Interviewer: The target is a lipocalin/cytosolic fatty-acid binding domain-containing protein from Siluroidei: MEKFIGVWKLVNAENFDEYMKAFGISDEWRNIGHVLKPKMIISQDDDTVVFDVESLVANQKISFKLGEEFQSKTMDGKDCKVTVSLDGDSLIEVSKWDDSESCNVYMIKDGQLIKSMSYEDIVAVRTFEKV

The starting binder is a nanobody, numbered sequentially along its chain: QVQLVESGGGLVQPGGRLRLSCAASGFTLPILKMQWYRQSPGTERELVAAIKIFLGRTDYGDSVKGRFTISRDNAKTTVYLEMNSLKPEDTATYYCSALASGTKYWGRGTQVTVSS

Predicted structure:
């Protein structure tokens, strides 16, 4: 968990437009999403992990315990259940709603945080640098 | 130097069994899904089985459901295809594929021949 702790700034995205389209995100919101450079602040207090995402248009904070399911929302605002766990050197975030699921895999590579996002065979990769 | 290497193909009689392996190496991003496809001469590739590497969820083509099983090793770098109750119709080149970073990667294939 410790290697993920810090302040991370988005520096690259691959295939993120197709990922957002799969969730039904409007053209206007997808255009905004392409120009935003959010910070992701990852912290831990005891057994509680916090992901705090800050951007020019919105701030979102989620708190969770590894391996414990919690309620959240999908990118397009649907209610979902999320579990985040460690698998070797990676964090695995699984979201489930109705008959659907998505998976985000977080890993540290060459000092960068790589977020691999998958839904319906669409994979987007977002790369963050430590601030 | 991404590689997918299939092995375990061969000649087997109807009703027989085989186990295919696909070993992945050289990937710099996580492999999210691995799949087995097959192709007979004069046909298009068809999906045989798929596994979501971190979720463990599996899917199968209708023609192999109940006879074939896909699985993965603990290191999540190798997937297997256990093929039981083989039929002449299962004769094909079997290809491994991996989905990483929005790109589908392919192995060279391994031949499975089911005949008496």

Designer: All the structures and binding effects here are computed predictions, not laboratory measurements.

Interviewer: Would you keep the binder's L29E substitution, in CDR1, or drop it?

Designer: Drop it; predicted binding suffers. It trades a hydrophobic side chain for an acid, but neither this candidate nor the starting design docks reliably, so contacts can't explain the loss.

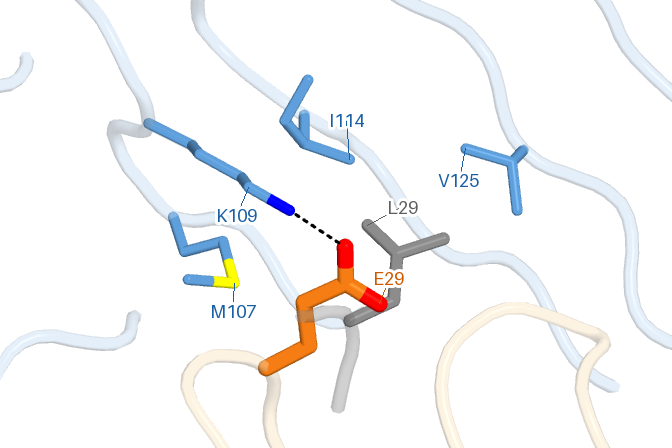
L29E is shown with the old side chain in gray, the new one in orange, and target residues M107, K109, I114 and V125 in blue. Only one of the repeated predictions is pictured each time, with dashes for its possible hydrogen bonds; only those that persist from model to model count as bonds in the text.

Interviewer: Will the target be bound less tightly after F54M, in CDR2?

Designer: Yes, less tightly, by prediction. A flexible chain replaces an aromatic ring, though the binder's placement is too uncertain to say why that matters.

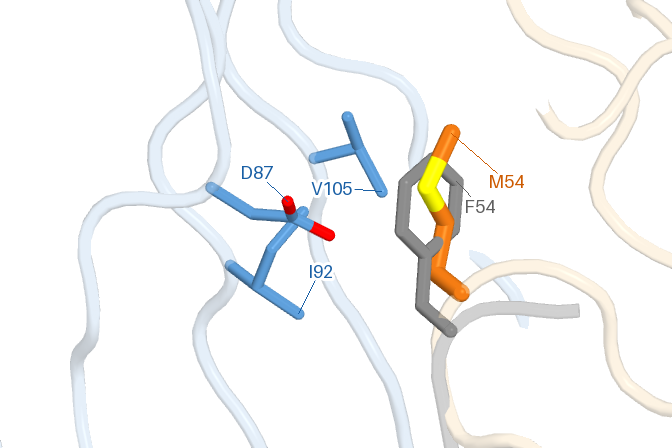
F54M is shown with target residues D87, I92 and V105.

Interviewer: Is L55R, next door, something I'd regret ordering?

Designer: Probably; modelled binding gets worse. Leucine gives way to a long, positively charged side chain, again without a dependable pose to interpret.

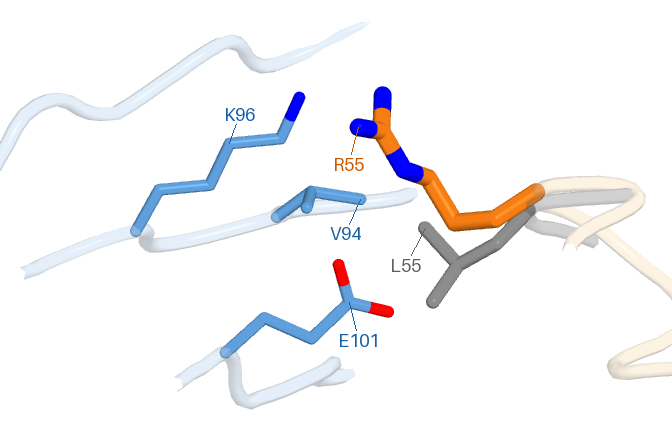
L55R is shown with target residues V94, K96 and E101.

Interviewer: Would you keep F54R/S101R, which changes CDR2 and CDR3?

Designer: Drop it; binding is expected to suffer. With both arginines added, the binder still has no settled position, and I can't separate their effects.

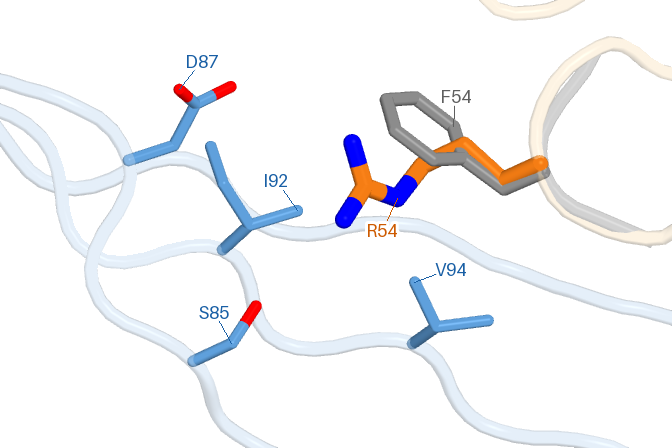
F54R is shown with target residues S85, D87, I92 and V94, with the old binder laid onto the new pose.

Interviewer: Does S101M alone loosen the hold on the target?

Designer: Yes, the predicted hold is weaker. Methionine is larger and greasier than serine, but there are no trustworthy contacts to compare. The starting sequence remains the working design.

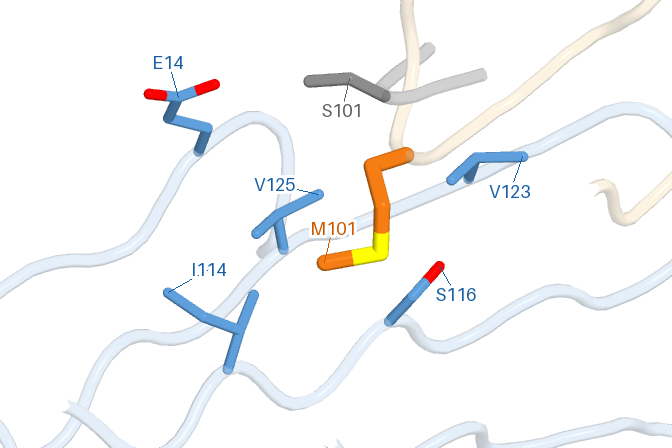
S101M is shown with target residues E14, I114, S116, V123 and V125.

Interviewer: Would I regret ordering T28Q/S101D, in CDR1 and CDR3?

Designer: No, predicted binding improves greatly, and this becomes the working design. A credible pose now emerges. The binder's Q28 lies against the target's K109 and hydrogen-bonds to it, while the binder's D101 only grazes the target's V123 and V125. Glutamine reaches farther than threonine and its amide suits a lysine partner, which may help, but the substitutions arrive together, so neither gets sole credit.

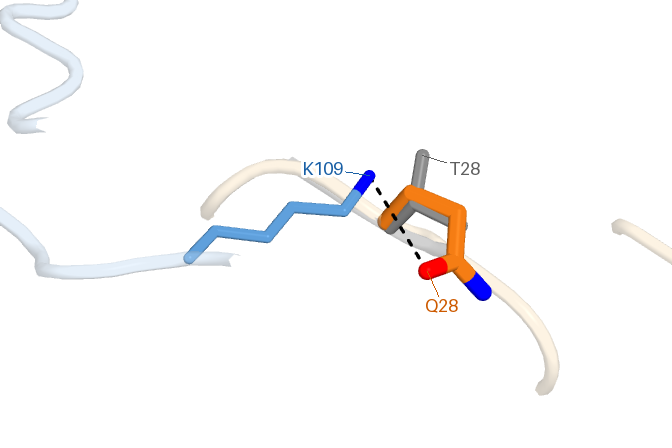
T28Q is shown with target residue K109.

Interviewer: On that background, do you keep or drop R57D, in CDR2?

Designer: Drop it; computed binding suffers. The binder's R57 forms a salt bridge with the target's E101, and aspartate puts a negative charge beside that acid instead. The repulsion and lost bridge probably outweigh a new contact between the binder's L55 and the target's C103.

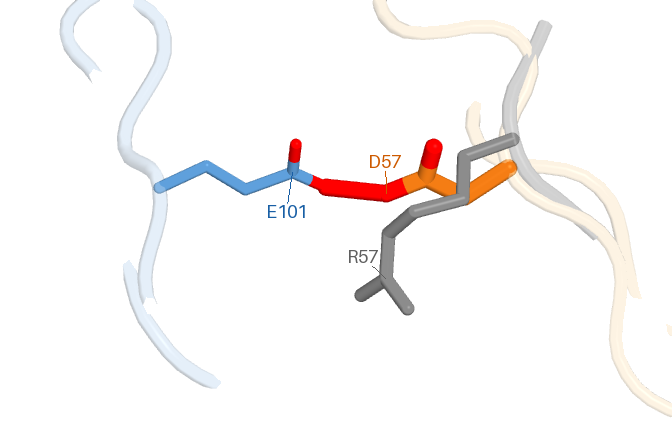
R57D is shown with target residue E101.

Interviewer: Will the target be bound less tightly after L32Y, in CDR1?

Designer: No, about equally tightly in the prediction. Leucine rests on the target's V105 and V123. Tyrosine also reaches its C103, S116 and S118, hydrogen-bonding to the side chain and backbone of S116. The binder's P30 and F54 gain contact with the target's S116 and C103, respectively. However, the binder's L29 leaves the target's I114 and V125, and the binder's Q28 trades packing against the target's K109 for a backbone hydrogen bond. Gains and losses may cancel, and the working design stays as it is.

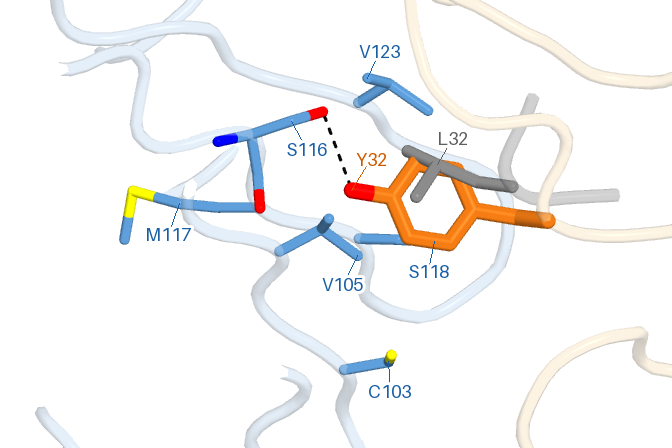
L32Y is shown with target residues C103, V105, S116, S118 and V123.

Interviewer: Is L55R/A100I, in CDR2 and CDR3, an order I'd regret?

Designer: Probably; predicted binding gets much worse. The binder's L55 sits against the target's V94 and E101, while the binder's A100 just brushes the target's V123. After the change, the binder no longer docks reliably. Charge beside a valine or extra bulk in CDR3 could be responsible.

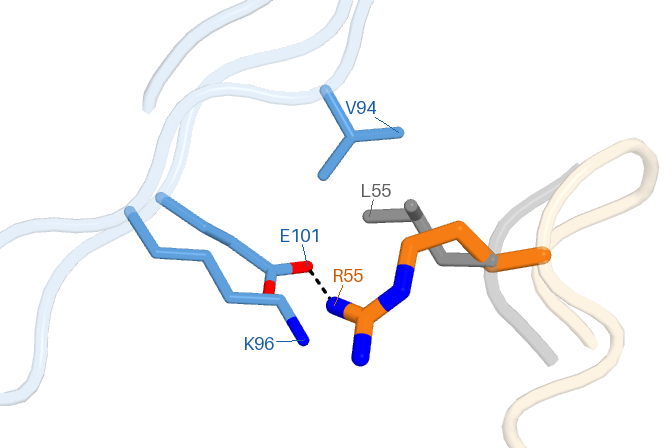
L55R is shown with target residues V94, K96 and E101.

Interviewer: Would you keep L29I/D101W?

Designer: Drop it; modelled binding suffers badly. Beforehand, the binder's L29 nestles against the target's I114 and V125, and the binder's D101 makes only glancing contact. Afterwards, the pose is uncertain. Isoleucine branches closer to the backbone and tryptophan is much bigger, so either might spoil the fit.

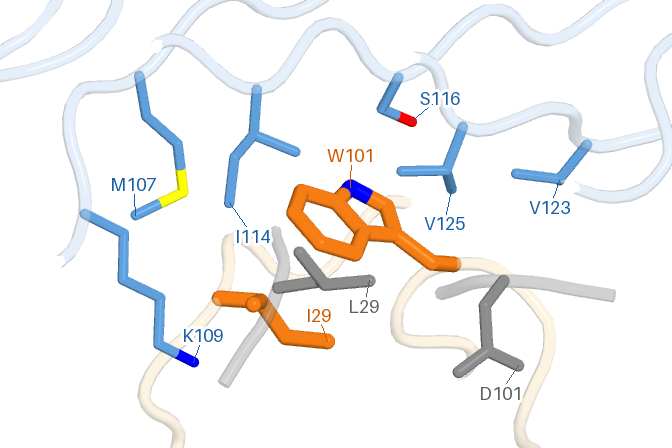
L29I/D101W is shown with target residues M107, K109, I114, S116, V123 and V125.

Interviewer: Is the target held less tightly after K52H/D101W?

Designer: Yes, far less tightly, as computed. The binder's K52, in CDR2, forms a salt bridge with the target's E101, which a shorter, mostly neutral histidine is unlikely to maintain. No convincing pose remains. Tryptophan also appears in the previous candidate, though, so I can't pin this on histidine.

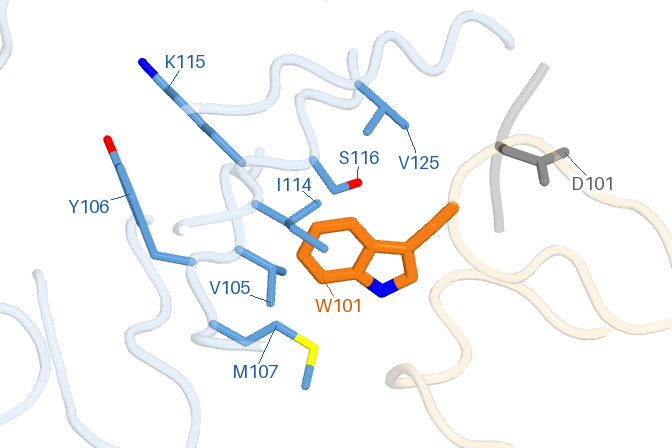
D101W is shown with target residues V105, M107, I114, S116 and V125.

Interviewer: Would I regret R57L?

Designer: Probably; expected binding falls sharply. Leucine cannot replace arginine's salt bridge to the target's E101, and the binder loses its defined placement. Since both an acid and a neutral residue do worse here, the positive charge itself seems valuable.

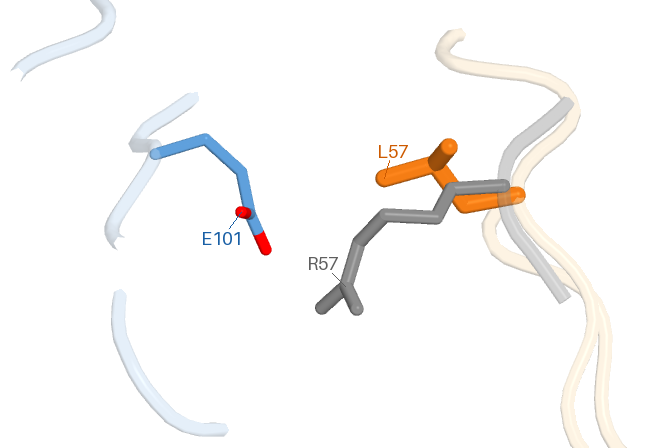
R57L is shown with target residue E101.

Interviewer: Keep or drop L32F?

Designer: Keep it; predicted binding improves greatly, making this the working design. Phenylalanine retains leucine's contacts with the target's V105 and V123 and spreads onto its C103, S116 and S118. As with tyrosine, the binder's P30 and F54 gain the target's S116 and C103, while the binder's L29 loses the target's I114 and V125. A flat ring plausibly covers these small strand residues better. Tyrosine covers them too, but its hydroxyl may carry a cost, and of the two, only phenylalanine preserves the packing of the binder's Q28 against the target's K109.

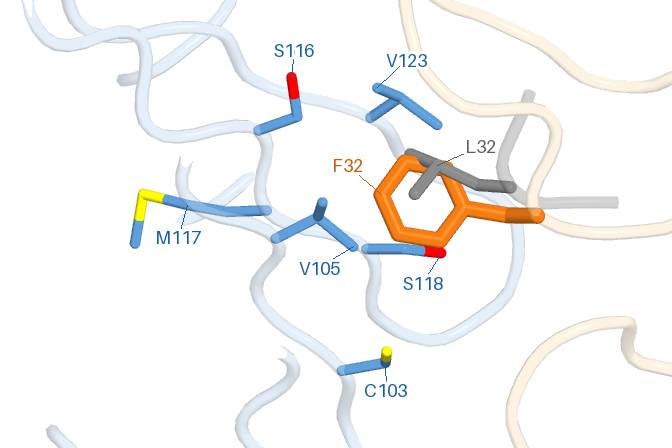
L32F is shown with target residues C103, V105, S116, S118 and V123.

Interviewer: Will binding be looser after F32I/R57F?

Designer: Yes, it is predicted to be far looser. This candidate removes both the ring covering the target's strands and the arginine bridging to the target's E101, and its position on the target becomes uncertain. Losing that arginine is harmful on its own in R57D and R57L, so I can't tell how much isoleucine adds to the damage.

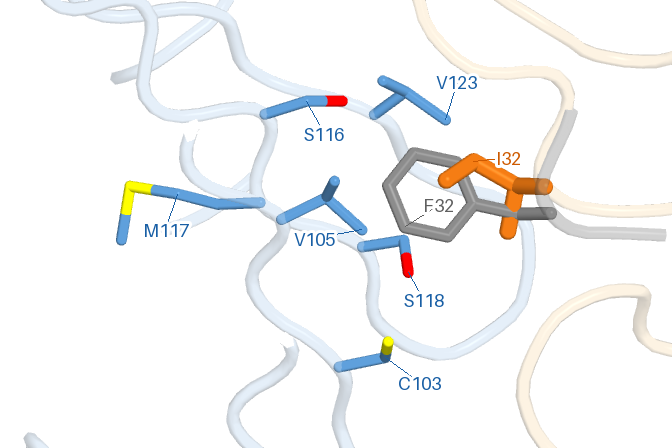
F32I is shown with target residues C103, V105, S116, S118 and V123.

Interviewer: Is F32H/D101S something I'd regret ordering?

Designer: Not really; modelled binding stays about the same. Histidine gives up the target's C103 and V105, keeps its S116, S118 and V123, and adds a hydrogen bond to S116. The binder's L29 also regains the target's V125, so these gains may offset the smaller ring. Serine, like aspartate, hardly meets the target's V123. The working design is unchanged.

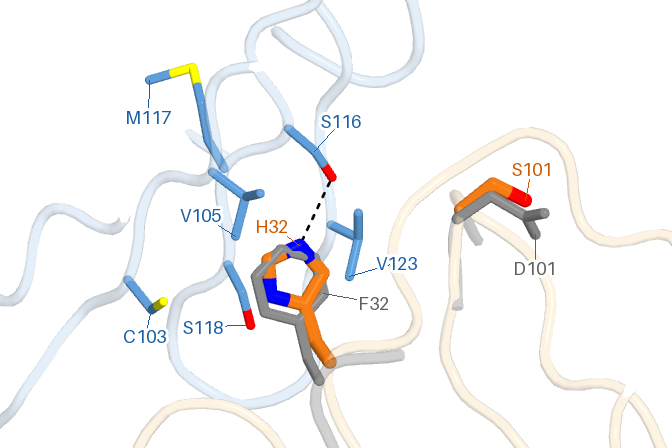
F32H/D101S is shown with target residues C103, V105, S116, S118 and V123.

Interviewer: Would you keep F54Y/L55I, both in CDR2, or drop it?

Designer: Keep it; computed binding improves, and it becomes the working design. The binder's Y54 lies on the target's I92, C103 and V105, just as phenylalanine does. The binder's I55 retains leucine's contacts with the target's V94 and E101 and adds C103. That extra packing may explain the gain, but neither substitution is tried alone, so the credit belongs to the pair.

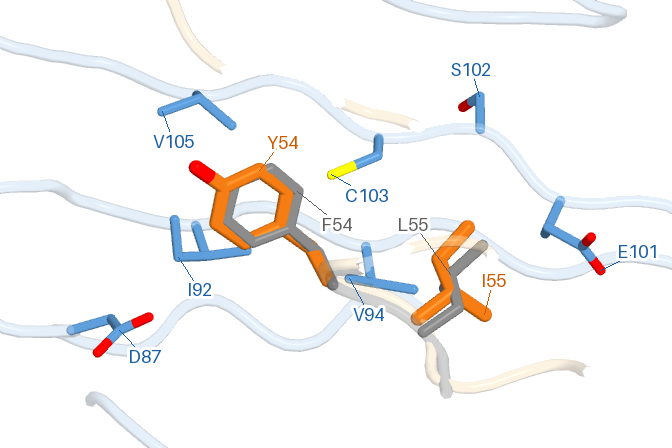
F54Y/L55I is shown with target residues D87, I92, V94, E101, C103 and V105.

Interviewer: Will the target be bound less tightly after F32A/D101F?

Designer: Yes, much less tightly in the prediction. Where the binder's F32 covers the target's C103, V105, S116, S118 and V123, alanine only skims S118 and V123. The binder's new F101 settles against the target's E14, V123 and V125, making far more contact than aspartate. That apparently can't make up for the missing ring at position 32, and the added bulk may itself be unhelpful.

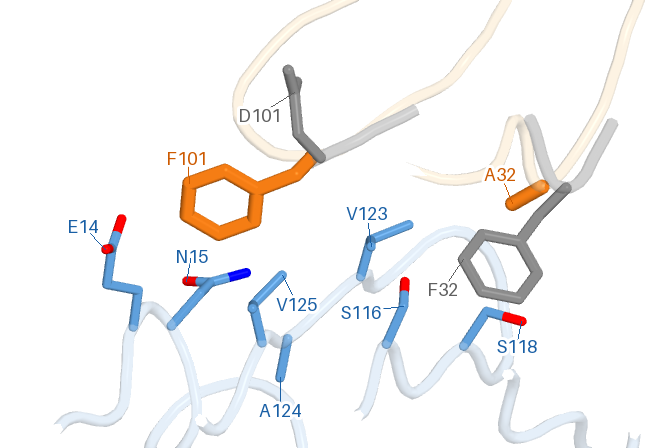
F32A/D101F is shown with target residues E14, S116, S118, V123 and V125.

Interviewer: Which design comes out best overall?

Designer: The one carrying T28Q/L32F/F54Y/L55I/S101D. It has a well-defined modelled interface and is predicted to bind far better than the starting design. Its sequence is: QVQLVESGGGLVQPGGRLRLSCAASGFQLPIFKMQWYRQSPGTERELVAAIKIYIGRTDYGDSVKGRFTISRDNAKTTVYLEMNSLKPEDTATYYCSALADGTKYWGRGTQVTVSS

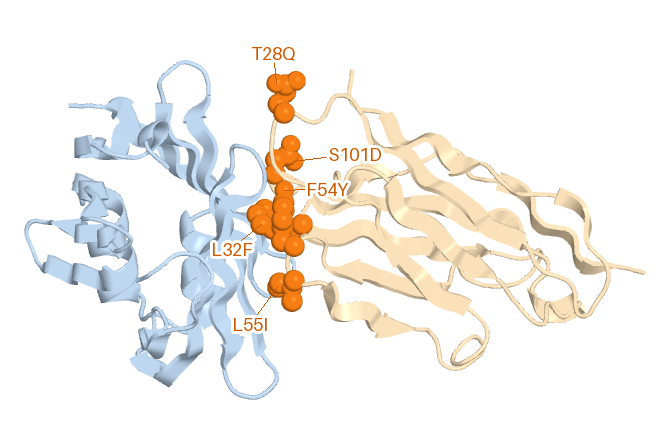
The whole final complex is shown with the target in pale blue, the binder in pale orange, and the side chains that differ from the start as orange spheres.

Interviewer: So what does this target want from a binder?

Designer: The predictions favor hydrophobic coverage of its strands, supported by polar and charged partners. At binder position 32, they favor a ring over the target's C103, V105, S116, S118 and V123. Phenylalanine does well, and histidine roughly matches it when paired with D101S, whereas tyrosine is no better than leucine. An aromatic residue at binder position 54 and a branched hydrophobic one at 55 extend the coverage to the target's I92 and V94. The binder's L29, P30 and L99 add further packing.

Around that patch, the favored design sets positive charges against the target's acids. The binder's R57 and K52 both bridge to the target's E101, with the clearest evidence for R57. The binder's K33 and framework K76 pair with the target's D121 and D87, respectively, though neither is varied. Glutamine at binder position 28 hydrogen-bonds to the target's K109, and a small polar residue, aspartate or serine, seems to suit binder position 101.

As for what to avoid in the binder, the predictions weigh against removing the positive charge at 57, putting an acid at 29 or arginine at 55, and giving up the ring at 54. Candidates with alanine or isoleucine at 32, or a bulky residue at 101, also fare worse, although most of that evidence comes from paired substitutions.